Researcher: The target is the DUF2019 domain-containing protein from Butyricimonas virosa, and the binder is a nanobody. It covers a mostly helical surface where exposed aromatic rings sit among lysines and acids. Both chains are numbered sequentially, not by an antibody scheme.
Target sequence: MRKIKNVEDALILFESNVDIIHECSKSGNYRKGNRAYDHVETIVKYLLENNAIESLKTFYESSDLYLRLSAAVYLAPLDSENCYKIIKEIMDADEGWASFDAKYTLKEWSKLSDPKVYDRILAK
Starting nanobody: QVKLEESGGGLVQAGGSLRLSCAASERTVISYDMAWFRQAPGAEREFVAVIAPIDGMTYYADSVKGRFTISRDNAKVTVYLQMNNLKREDTAVYFCAVFDGGYGFALGGKFLYWGQGTQVTVSS

Backbone model:
């Protein structure tokens, strides 16, 4: 992954790598998928370090359920009530990988929404 | 070093059934998602089914819903795929996979281990 230039660039890279993860989960292209996952972790760390994690809220209304879910997951420690609602809507849509992951995410909600999640990401 | 060994493949007539098994060499696998993928000659590998570690939550590709059932036996460290009403398009090498999903599959997680595959051939 190329160097992140600014917050707007981070958002472009976040969307691009989330899309790669989704496609690779369907195809089993694990090398590419695992790299994209590492890229997303790097992008989230960048956003946290630059006090810009809330910029991911731009994806809350995305028509791409997987992108919406991914953004809500990383915003959950900060914006838990809204993220829970978003993830539940995705679960209730009962459509594809996104809905399955939403169900799993809600079962782990107390871990996901714990503010300490950001500390663990930053320590990486 | 974790090994995944698939078995139960073979030749079957259309409309028939097969049960695939995938046994893991290490008990640590019971903490992760387990999945089946398949790959026909000349095609990309594709997702078939996944089962979560704790509550057995499942998800299926649209092409196999209602015909295939994934299950797991944590005591035997084994995942199964019951394939009913087999069709010619189900002909493929079937692979077992183990995922580290992190906060859920929405982030794609990392594929940790793959099996060698077992051939399923459906004749008309």
């Amino acid at each position: 992954m190329r160097k992140i230039k600014n917050v707007e660039d981070a958002l472009i890279l976040f969307e691009s790598n989330v899309d790669i993860i989704h496609e690779c989960s369907k195809s089993g292209n694990y090398r590419k998928g695992n790299r994209a996952y590492d890229h997303v972790e790097t992008i989230v760390k960048y956003l946290l370090e630059n006090n810009a994690i809330e910029s991911l809220k731009t994806f809350y209304e995305s028509s791409d359920l997987y992108l919406r879910l991914s953004a809500a997951v990383y915003l959950a420690p900060l914006d838990s009530e809204n993220c829970y609602k978003i993830i539940k809507e995705i679960m209730d849509a009962d459509e594809g990988w996104a809905s399955f992951d939403a169900k799993y995410t809600l079962k782990e909600w107390s871990k996901l929404s714990d503010p300490k999640v950001y500390d663990r990401i930053l320590a990486k | 070093q974790v090994k995944l060994e698939e078995s139960g493949g073979g030749l079957v007539q259309a409309g028939g059934s097969l049960r695939l098994s995938c046994a893991a060499s290490e008990r640590t696998v019971i903490s992760y998602d387990m999945a089946w993928f398949r790959q026909a000659p000349g095609a990309e590998r594709e997702f078939v089914a996944v089962i979560a570690p704790i509550d057995g939550m499942t998800y299926y590709a649209d092409s196999v819903k209602g015909r295939f059932t994934i299950s797991r036996d944590n005591a035997k460290v084994t995942v199964y795929l019951q394939m009913n009403n087999l069709k010619r398009e189900d002909t493929a090498v079937y692979f077992c996979a183990v995922f580290d999903g992190g906060y859920g599959f929405a982030l794609g997680g990392k594929f940790l281990y793959w099996g060698q595959g077992t051939q399923v051939t459906v004749s008309s």
What does the nanobody meet there?

Modeller: One part is rich in aromatics: the target's Trp97, Phe100 and Tyr104, with Lys103, Lys107 and Glu108 alongside. Another runs from Ser25 through Tyr30 and Asn34 to Tyr37 and Asp38. CDR2 faces the first, and CDR3 reaches across both. The structures are modelled, and every change in binding discussed here is a computed prediction, not a measurement.

Researcher: Start with Asp55Glu in CDR2. In the starting design, Asp55 forms a salt bridge with the target's Lys107. What does one more carbon do?

Modeller: Predicted binding is improved, so Asp55Glu joins the parent sequence. Oddly, Glu55 holds no lasting contact in the model, while neighboring Ile54 now rests against Lys107. The contacts don't really explain the gain.

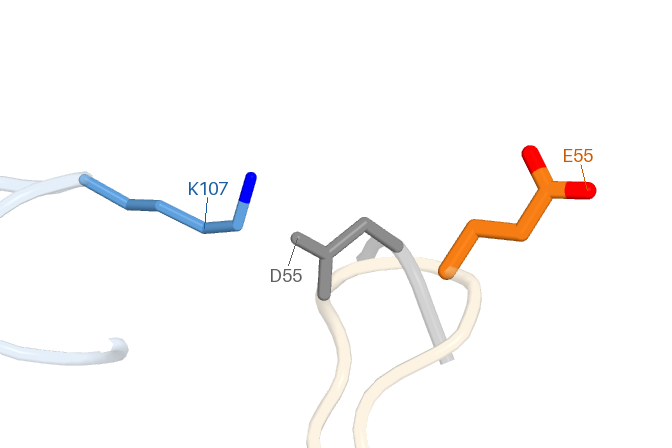
Asp55Glu beside the target's Lys107, with the old side chain in gray, the new one in orange and the target in blue. The close-ups each come from a single predicted structure, whose polar contacts are dashed; the text follows the consensus of the predictions, so the two can differ.

Researcher: Next, Phe111Tyr in CDR3. Phe111 lies against the target's Ser25 and Tyr30, and its backbone hydrogen-bonds with Asn34. The edit only adds a hydroxyl.

Modeller: It is strongly disfavored by the calculation, and the parent sequence stands. Tyr111 keeps Tyr30 and the Asn34 bond, and its side chain gains a hydrogen bond to the backbone of Ser25. Elsewhere, Gly104 loses a backbone hydrogen bond with Thr105. Perhaps the polar hydroxyl costs more here than its new bond repays.

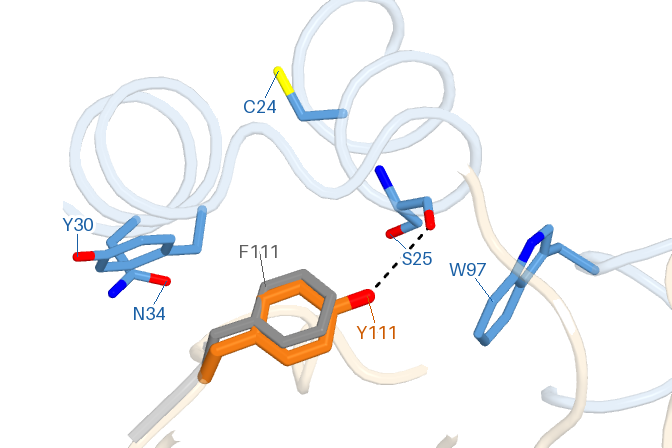
Phe111Tyr with the target's Cys24, Ser25, Tyr30, Asn34 and Trp97.

Researcher: What about Ile54Glu, in CDR2? Ile54 touches the target's Tyr104 and Lys107, so an acid would meet a lysine.

Modeller: Predicted binding is reduced, and the edit is dropped. Glu54 does stay against Lys107, but it loses Tyr104 and sits near Glu108, another negative charge. That repulsion, with the lost apolar contact, probably outweighs the attraction to lysine.

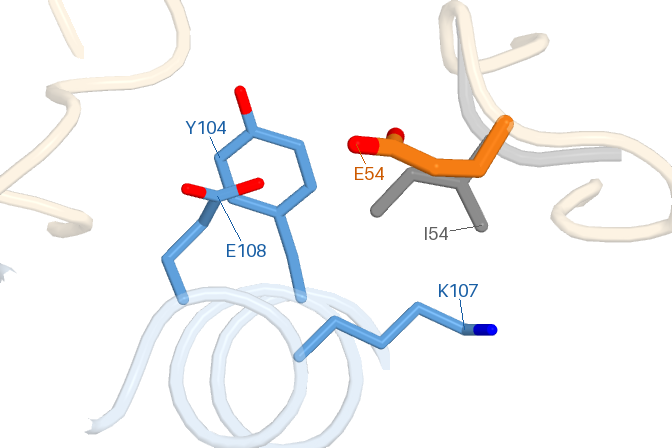
Ile54Glu with the target's Tyr104, Lys107 and Glu108.

Researcher: Gly108Lys puts a long, charged side chain in the middle of CDR3. Gly108 makes only faint contact with the target's Ile21, Ser25, Tyr37 and Asp101.

Modeller: This mutant is also disfavored by the calculation, so Gly108 stays. Lys108 lies against Tyr37, but Phe105 loses Ser70 and Leu107 loses Phe100. A side chain this long may be disturbing its apolar neighbors.

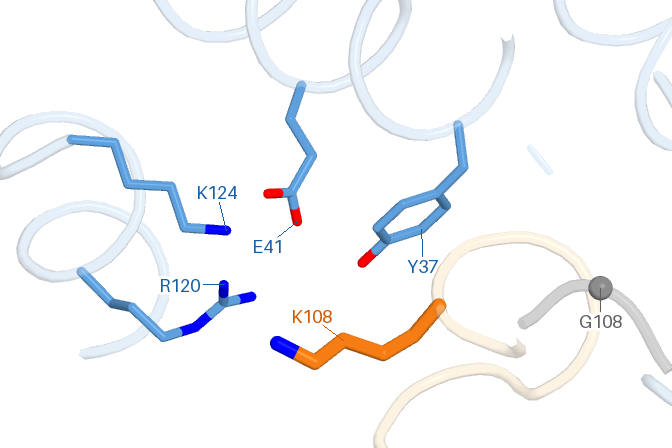
Gly108Lys with the target's Tyr37, Glu41, Arg120 and Lys124, the old binder laid onto the new pose.

Researcher: Phe105, also in CDR3, covers the target's Leu69, Ser70, Val73 and Asp101. What happens with Phe105Val?

Modeller: Predicted binding goes down, and the parent sequence is kept. Val105 reaches only Val73. Next to it, Ala106 loses its contact with Phe100 and its backbone hydrogen bond with Asp101, which may be part of the cost.

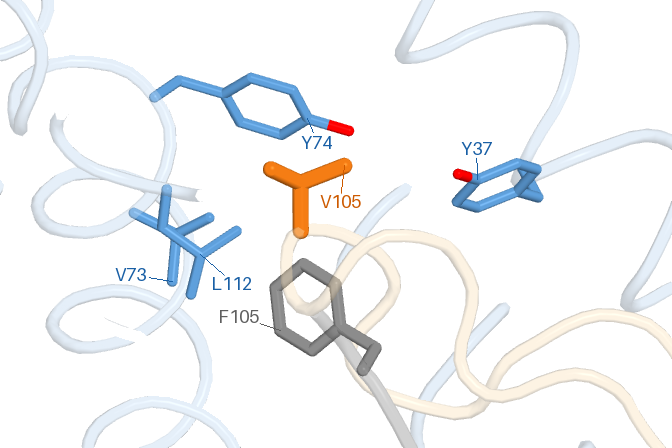
Phe105Val with the target's Tyr37, Val73, Tyr74 and Leu112, the old binder laid onto the new pose.

Researcher: Lys110Ser removes a charge near the end of CDR3. Lys110 touches the target's Asn34 and Tyr37 and forms a salt bridge with Asp38.

Modeller: The calculation disfavors it, so Lys110 remains. Ser110 has only a slight contact with Asn34. Glu55 picks up Lys107, but that evidently doesn't compensate. The likeliest reason is the loss of the positive charge facing Asp38.

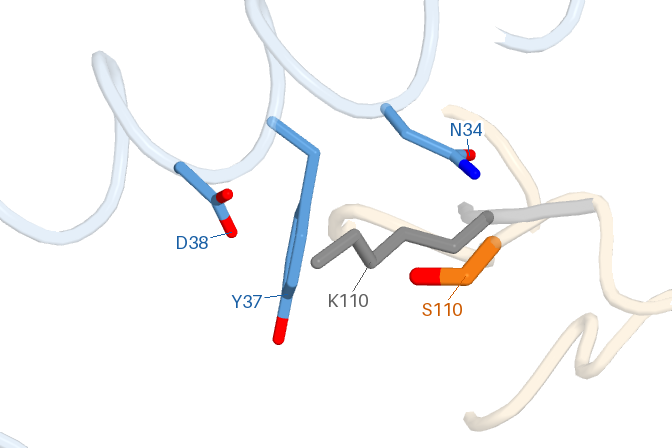
Lys110Ser with the target's Asn34, Tyr37 and Asp38.

Researcher: Back to position 105, with Phe105Thr. The phenylalanine's contacts are the same four: Leu69, Ser70, Val73 and Asp101.

Modeller: Predicted binding is essentially unchanged, and the edit isn't adopted. Thr105 only grazes Val73. So much lost contact at no clear cost is something the contacts don't explain, though here the neighbors' backbone bonds with Asp101 aren't among the losses.

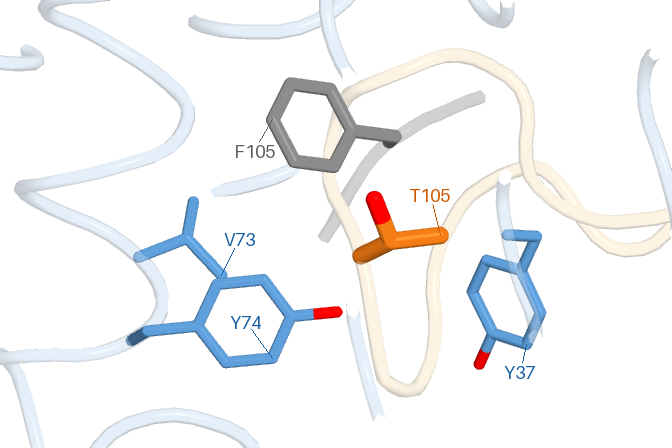
Phe105Thr with the target's Tyr37, Val73 and Tyr74, the old binder laid onto the new pose.

Researcher: Now a double mutant, Leu107Glu/Lys110Arg. Leu107 sits against the target's Trp97 and Phe100, with backbone hydrogen bonds to Ser25 and Asp101. Lys110 has its salt bridge with Asp38.

Modeller: Predicted binding is greatly reduced, and neither edit is kept. Glu107 has no stable contact. Arg110 turns to other partners, with a salt bridge to Asp101 and a hydrogen bond to Tyr66, and the whole nanobody moves on the target. An acid probably suits the apolar spot at 107 poorly, but the pair can't show which edit does the damage.

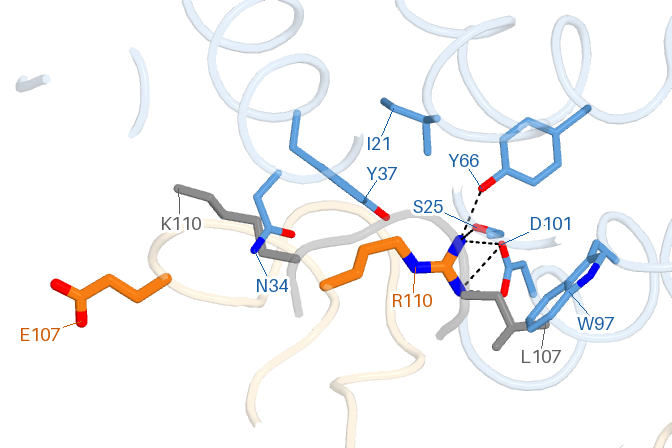
Leu107Glu/Lys110Arg with the target's Ile21, Ser25, Asn34, Tyr37, Tyr66, Trp97 and Asp101.

Researcher: Gly108Asn tries a shorter polar group where glycine has only those faint contacts with Ile21, Ser25, Tyr37 and Asp101.

Modeller: There is no real change in predicted binding, so glycine stays. Asn108 touches Ile21 and Tyr66 and hydrogen-bonds with Asp101. Why these additions bring no gain isn't clear from the contacts.

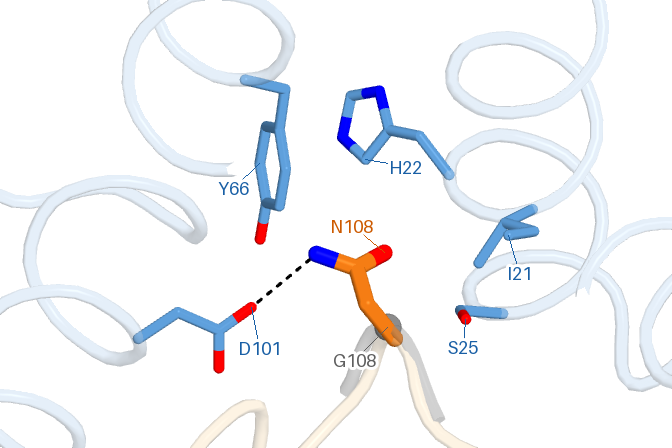
Gly108Asn with the target's Ile21, His22, Ser25, Tyr66 and Asp101.

Researcher: And Phe105Ile? It gives up the ring that meets Leu69, Ser70, Val73 and Asp101, but stays apolar.

Modeller: Predicted binding is reduced, and the parent sequence holds. Ile105 has only weak contact with Tyr37 and Tyr74. Leu107 loses Phe100 and its backbone hydrogen bond with Asp101. As with valine, the disturbed neighbors may matter more than the side chain itself.

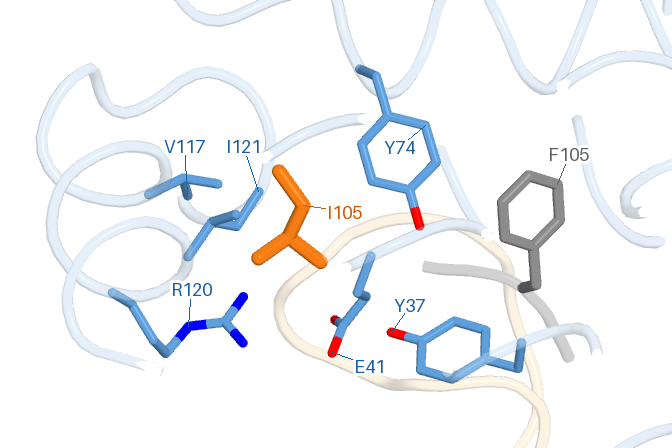
Phe105Ile with the target's Tyr37, Glu41, Tyr74, Val117, Arg120 and Ile121, the old binder laid onto the new pose.

Researcher: Phe111Leu tests a greasy side chain without a ring against Ser25 and Tyr30, next to the backbone bond with Asn34.

Modeller: It is disfavored by the calculation and not carried forward. Leu111 keeps Tyr30 and the Asn34 bond but loses Ser25, and the nanobody settles differently. Leucine has no aromatic ring to set against Tyr30, a plausible reason for the loss.

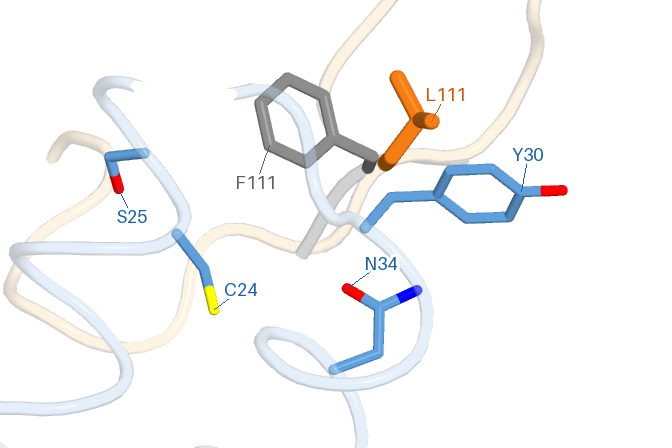
Phe111Leu with the target's Cys24, Ser25, Tyr30 and Asn34.

Researcher: In CDR2, Pro53Thr replaces a proline that has just a light contact with the target's Tyr104.

Modeller: Predicted binding is improved, and Pro53Thr joins Asp55Glu in the parent sequence. Thr53 itself touches nothing consistently. The side chain of Tyr59 gains a hydrogen bond to the backbone of Trp97, so any benefit seems indirect.

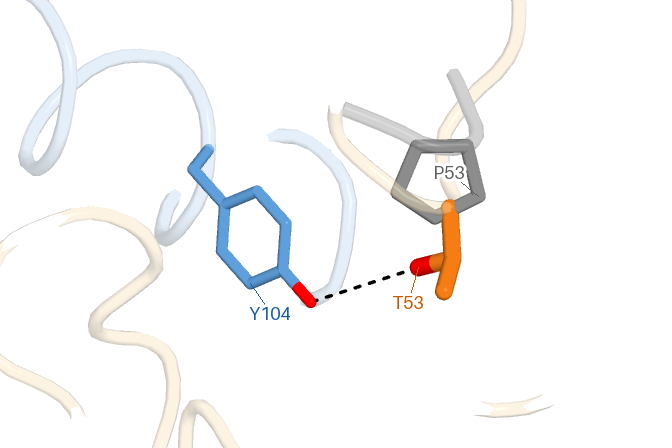
Pro53Thr beside the target's Tyr104.

Researcher: Another pair: Ser31Asn/Phe111Ile. Ser31, in CDR1, has no lasting contact. Phe111 now meets Ser25, Gly28 and Tyr30, plus Asn34 through its backbone.

Modeller: Predicted binding falls, and both edits are left out. Asn31 is as idle as the serine. Ile111 keeps Tyr30 and Asn34 but loses Ser25 and Gly28. The missing ring is a reasonable suspect, though the pair doesn't isolate it.

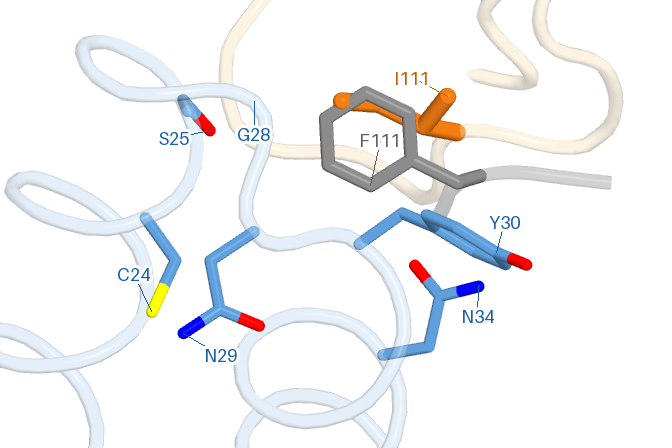
Phe111Ile with the target's Cys24, Ser25, Gly28, Asn29, Tyr30 and Asn34.

Researcher: Phe99Lys/Gly108Asp changes CDR3 twice. Phe99 has no stable contact, while the backbone of Gly108 hydrogen-bonds with Tyr66 and Asp101.

Modeller: The pair is favored by the calculation, and both edits enter the parent sequence. Lys99 still touches nothing. Asp108 hydrogen-bonds with His22 and Trp97 and keeps the backbone bond with Asp101, despite the two acids being close. Those polar partners may help, but the gain belongs to the pair, since neither edit is tested alone.

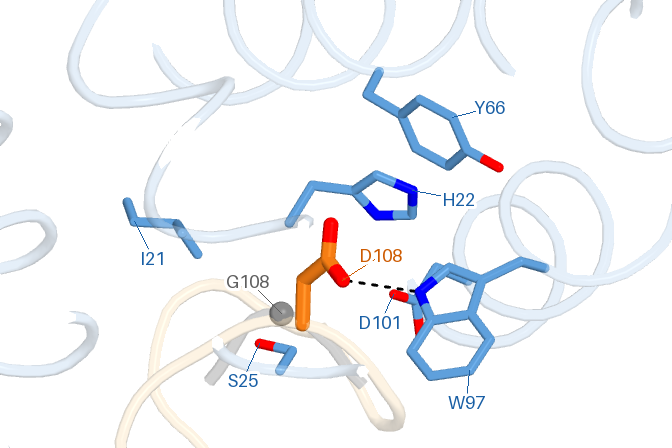
Gly108Asp with the target's Ile21, His22, Ser25, Tyr66, Trp97 and Asp101.

Researcher: Val50Ala trims a CDR2 side chain that rests on the target's Phe100.

Modeller: Predicted binding is unchanged, so valine stays. Ala50 no longer reaches Phe100, and Ile54 loses Glu108. The valine's small contact seems to contribute little by itself.

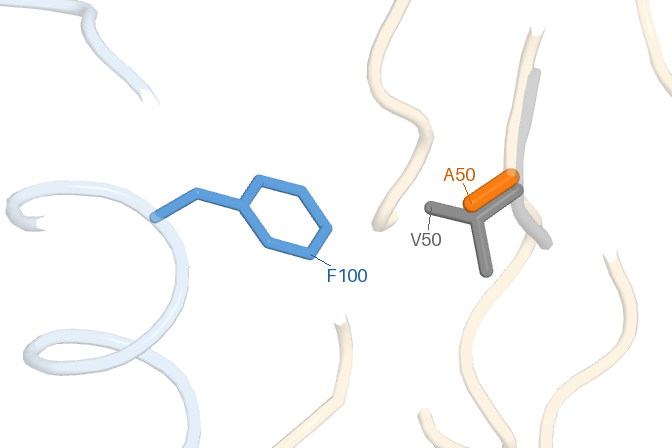
Val50Ala beside the target's Phe100.

Researcher: Tyr59Phe, still in CDR2, removes a hydroxyl. Tyr59 covers Gly96, Trp97 and Phe100, and its side chain hydrogen-bonds to the backbone of Trp97.

Modeller: The calculation sees no meaningful difference, and the tyrosine is retained. Phe59 loses that hydrogen bond but still covers all three residues, so the ring probably matters more than the hydroxyl.

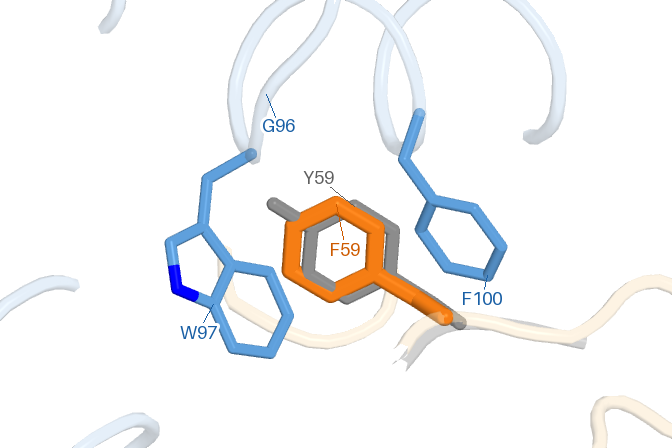
Tyr59Phe with the target's Gly96, Trp97 and Phe100.

Researcher: Then Asp33Gln/Gly102Glu. Asp33, in CDR1, contacts and hydrogen-bonds with the target's Tyr104. Gly102, in CDR3, lightly meets Tyr37.

Modeller: Predicted binding drops sharply, and the parent sequence is unchanged. Gln33 swaps Tyr104 for Phe100, and Glu102 finds no lasting partner. Gly104 loses a backbone hydrogen bond with Thr105, and Phe105 loses Leu69 and Asp101. Losing the Tyr104 bond may contribute, but the two edits can't be separated.

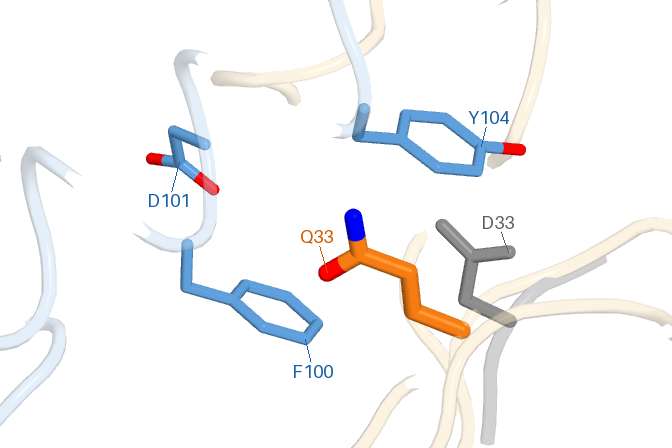
Asp33Gln with the target's Phe100, Asp101 and Tyr104.

Researcher: Finally, Leu107Lys. Leu107 lies against Trp97, Phe100 and Asp101, with a backbone hydrogen bond to Asp101.

Modeller: It is strongly disfavored by the calculation and rejected. Lys107 makes no stable contact, the binder changes position, and Ala106 loses both Phe100 and its bond with Asp101. A charged side chain seems a poor match for the apolar surface that leucine covers.

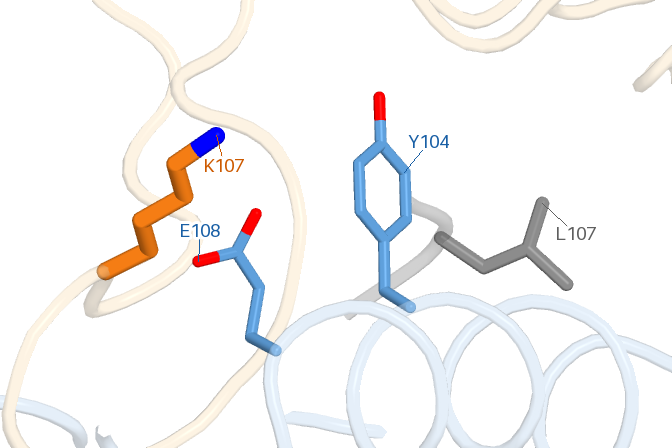
Leu107Lys with the target's Tyr104 and Glu108, the old binder laid onto the new pose.

Researcher: So which design comes out on top?

Modeller: The one carrying Pro53Thr, Asp55Glu, Phe99Lys and Gly108Asp. Its predicted binding is far better than the starting design's, and its modelled interface is confident.
Final nanobody: QVKLEESGGGLVQAGGSLRLSCAASERTVISYDMAWFRQAPGAEREFVAVIATIEGMTYYADSVKGRFTISRDNAKVTVYLQMNNLKREDTAVYFCAVKDGGYGFALDGKFLYWGQGTQVTVSS

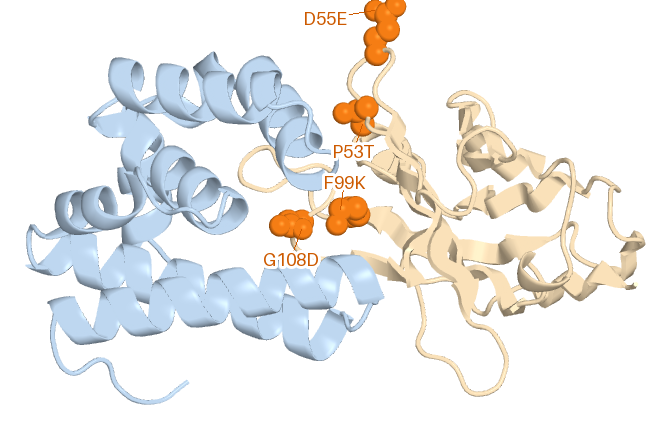
The whole final complex, target in pale blue and binder in pale orange, with the changed side chains as orange spheres.

Researcher: What does this target want from a binder?

Modeller: The predictions favor an apolar side chain at 107, against Trp97 and Phe100. Lysine there is strongly disfavored alone, and glutamate fares as badly within a pair. Position 111 wants phenylalanine over Tyr30: tyrosine and leucine both lose, as does isoleucine in a pair. Position 110 needs its positive charge facing Asp38; serine loses it, and arginine is untested alone.

Researcher: And CDR2?

Modeller: Keep Ile54 apolar, because an acid there comes close to Glu108. Position 59 wants an aromatic ring, with or without the hydroxyl, while position 50 tolerates trimming to alanine. Glutamate at 55 and threonine at 53 are favored, though their own contacts don't say why.

Researcher: Where is the advice less certain?

Modeller: At 108, avoid lysine; asparagine is neutral, and aspartate is favored only together with Phe99Lys. At 105, valine and isoleucine lose but threonine doesn't, so size alone isn't the rule. Asp33 bonds with Tyr104 and is worth keeping, though its only test is tied to Gly102Glu. In general, the predictions favor apolar and aromatic side chains over Trp97, Phe100 and Tyr30, and charges only where an opposite charge or a polar partner waits.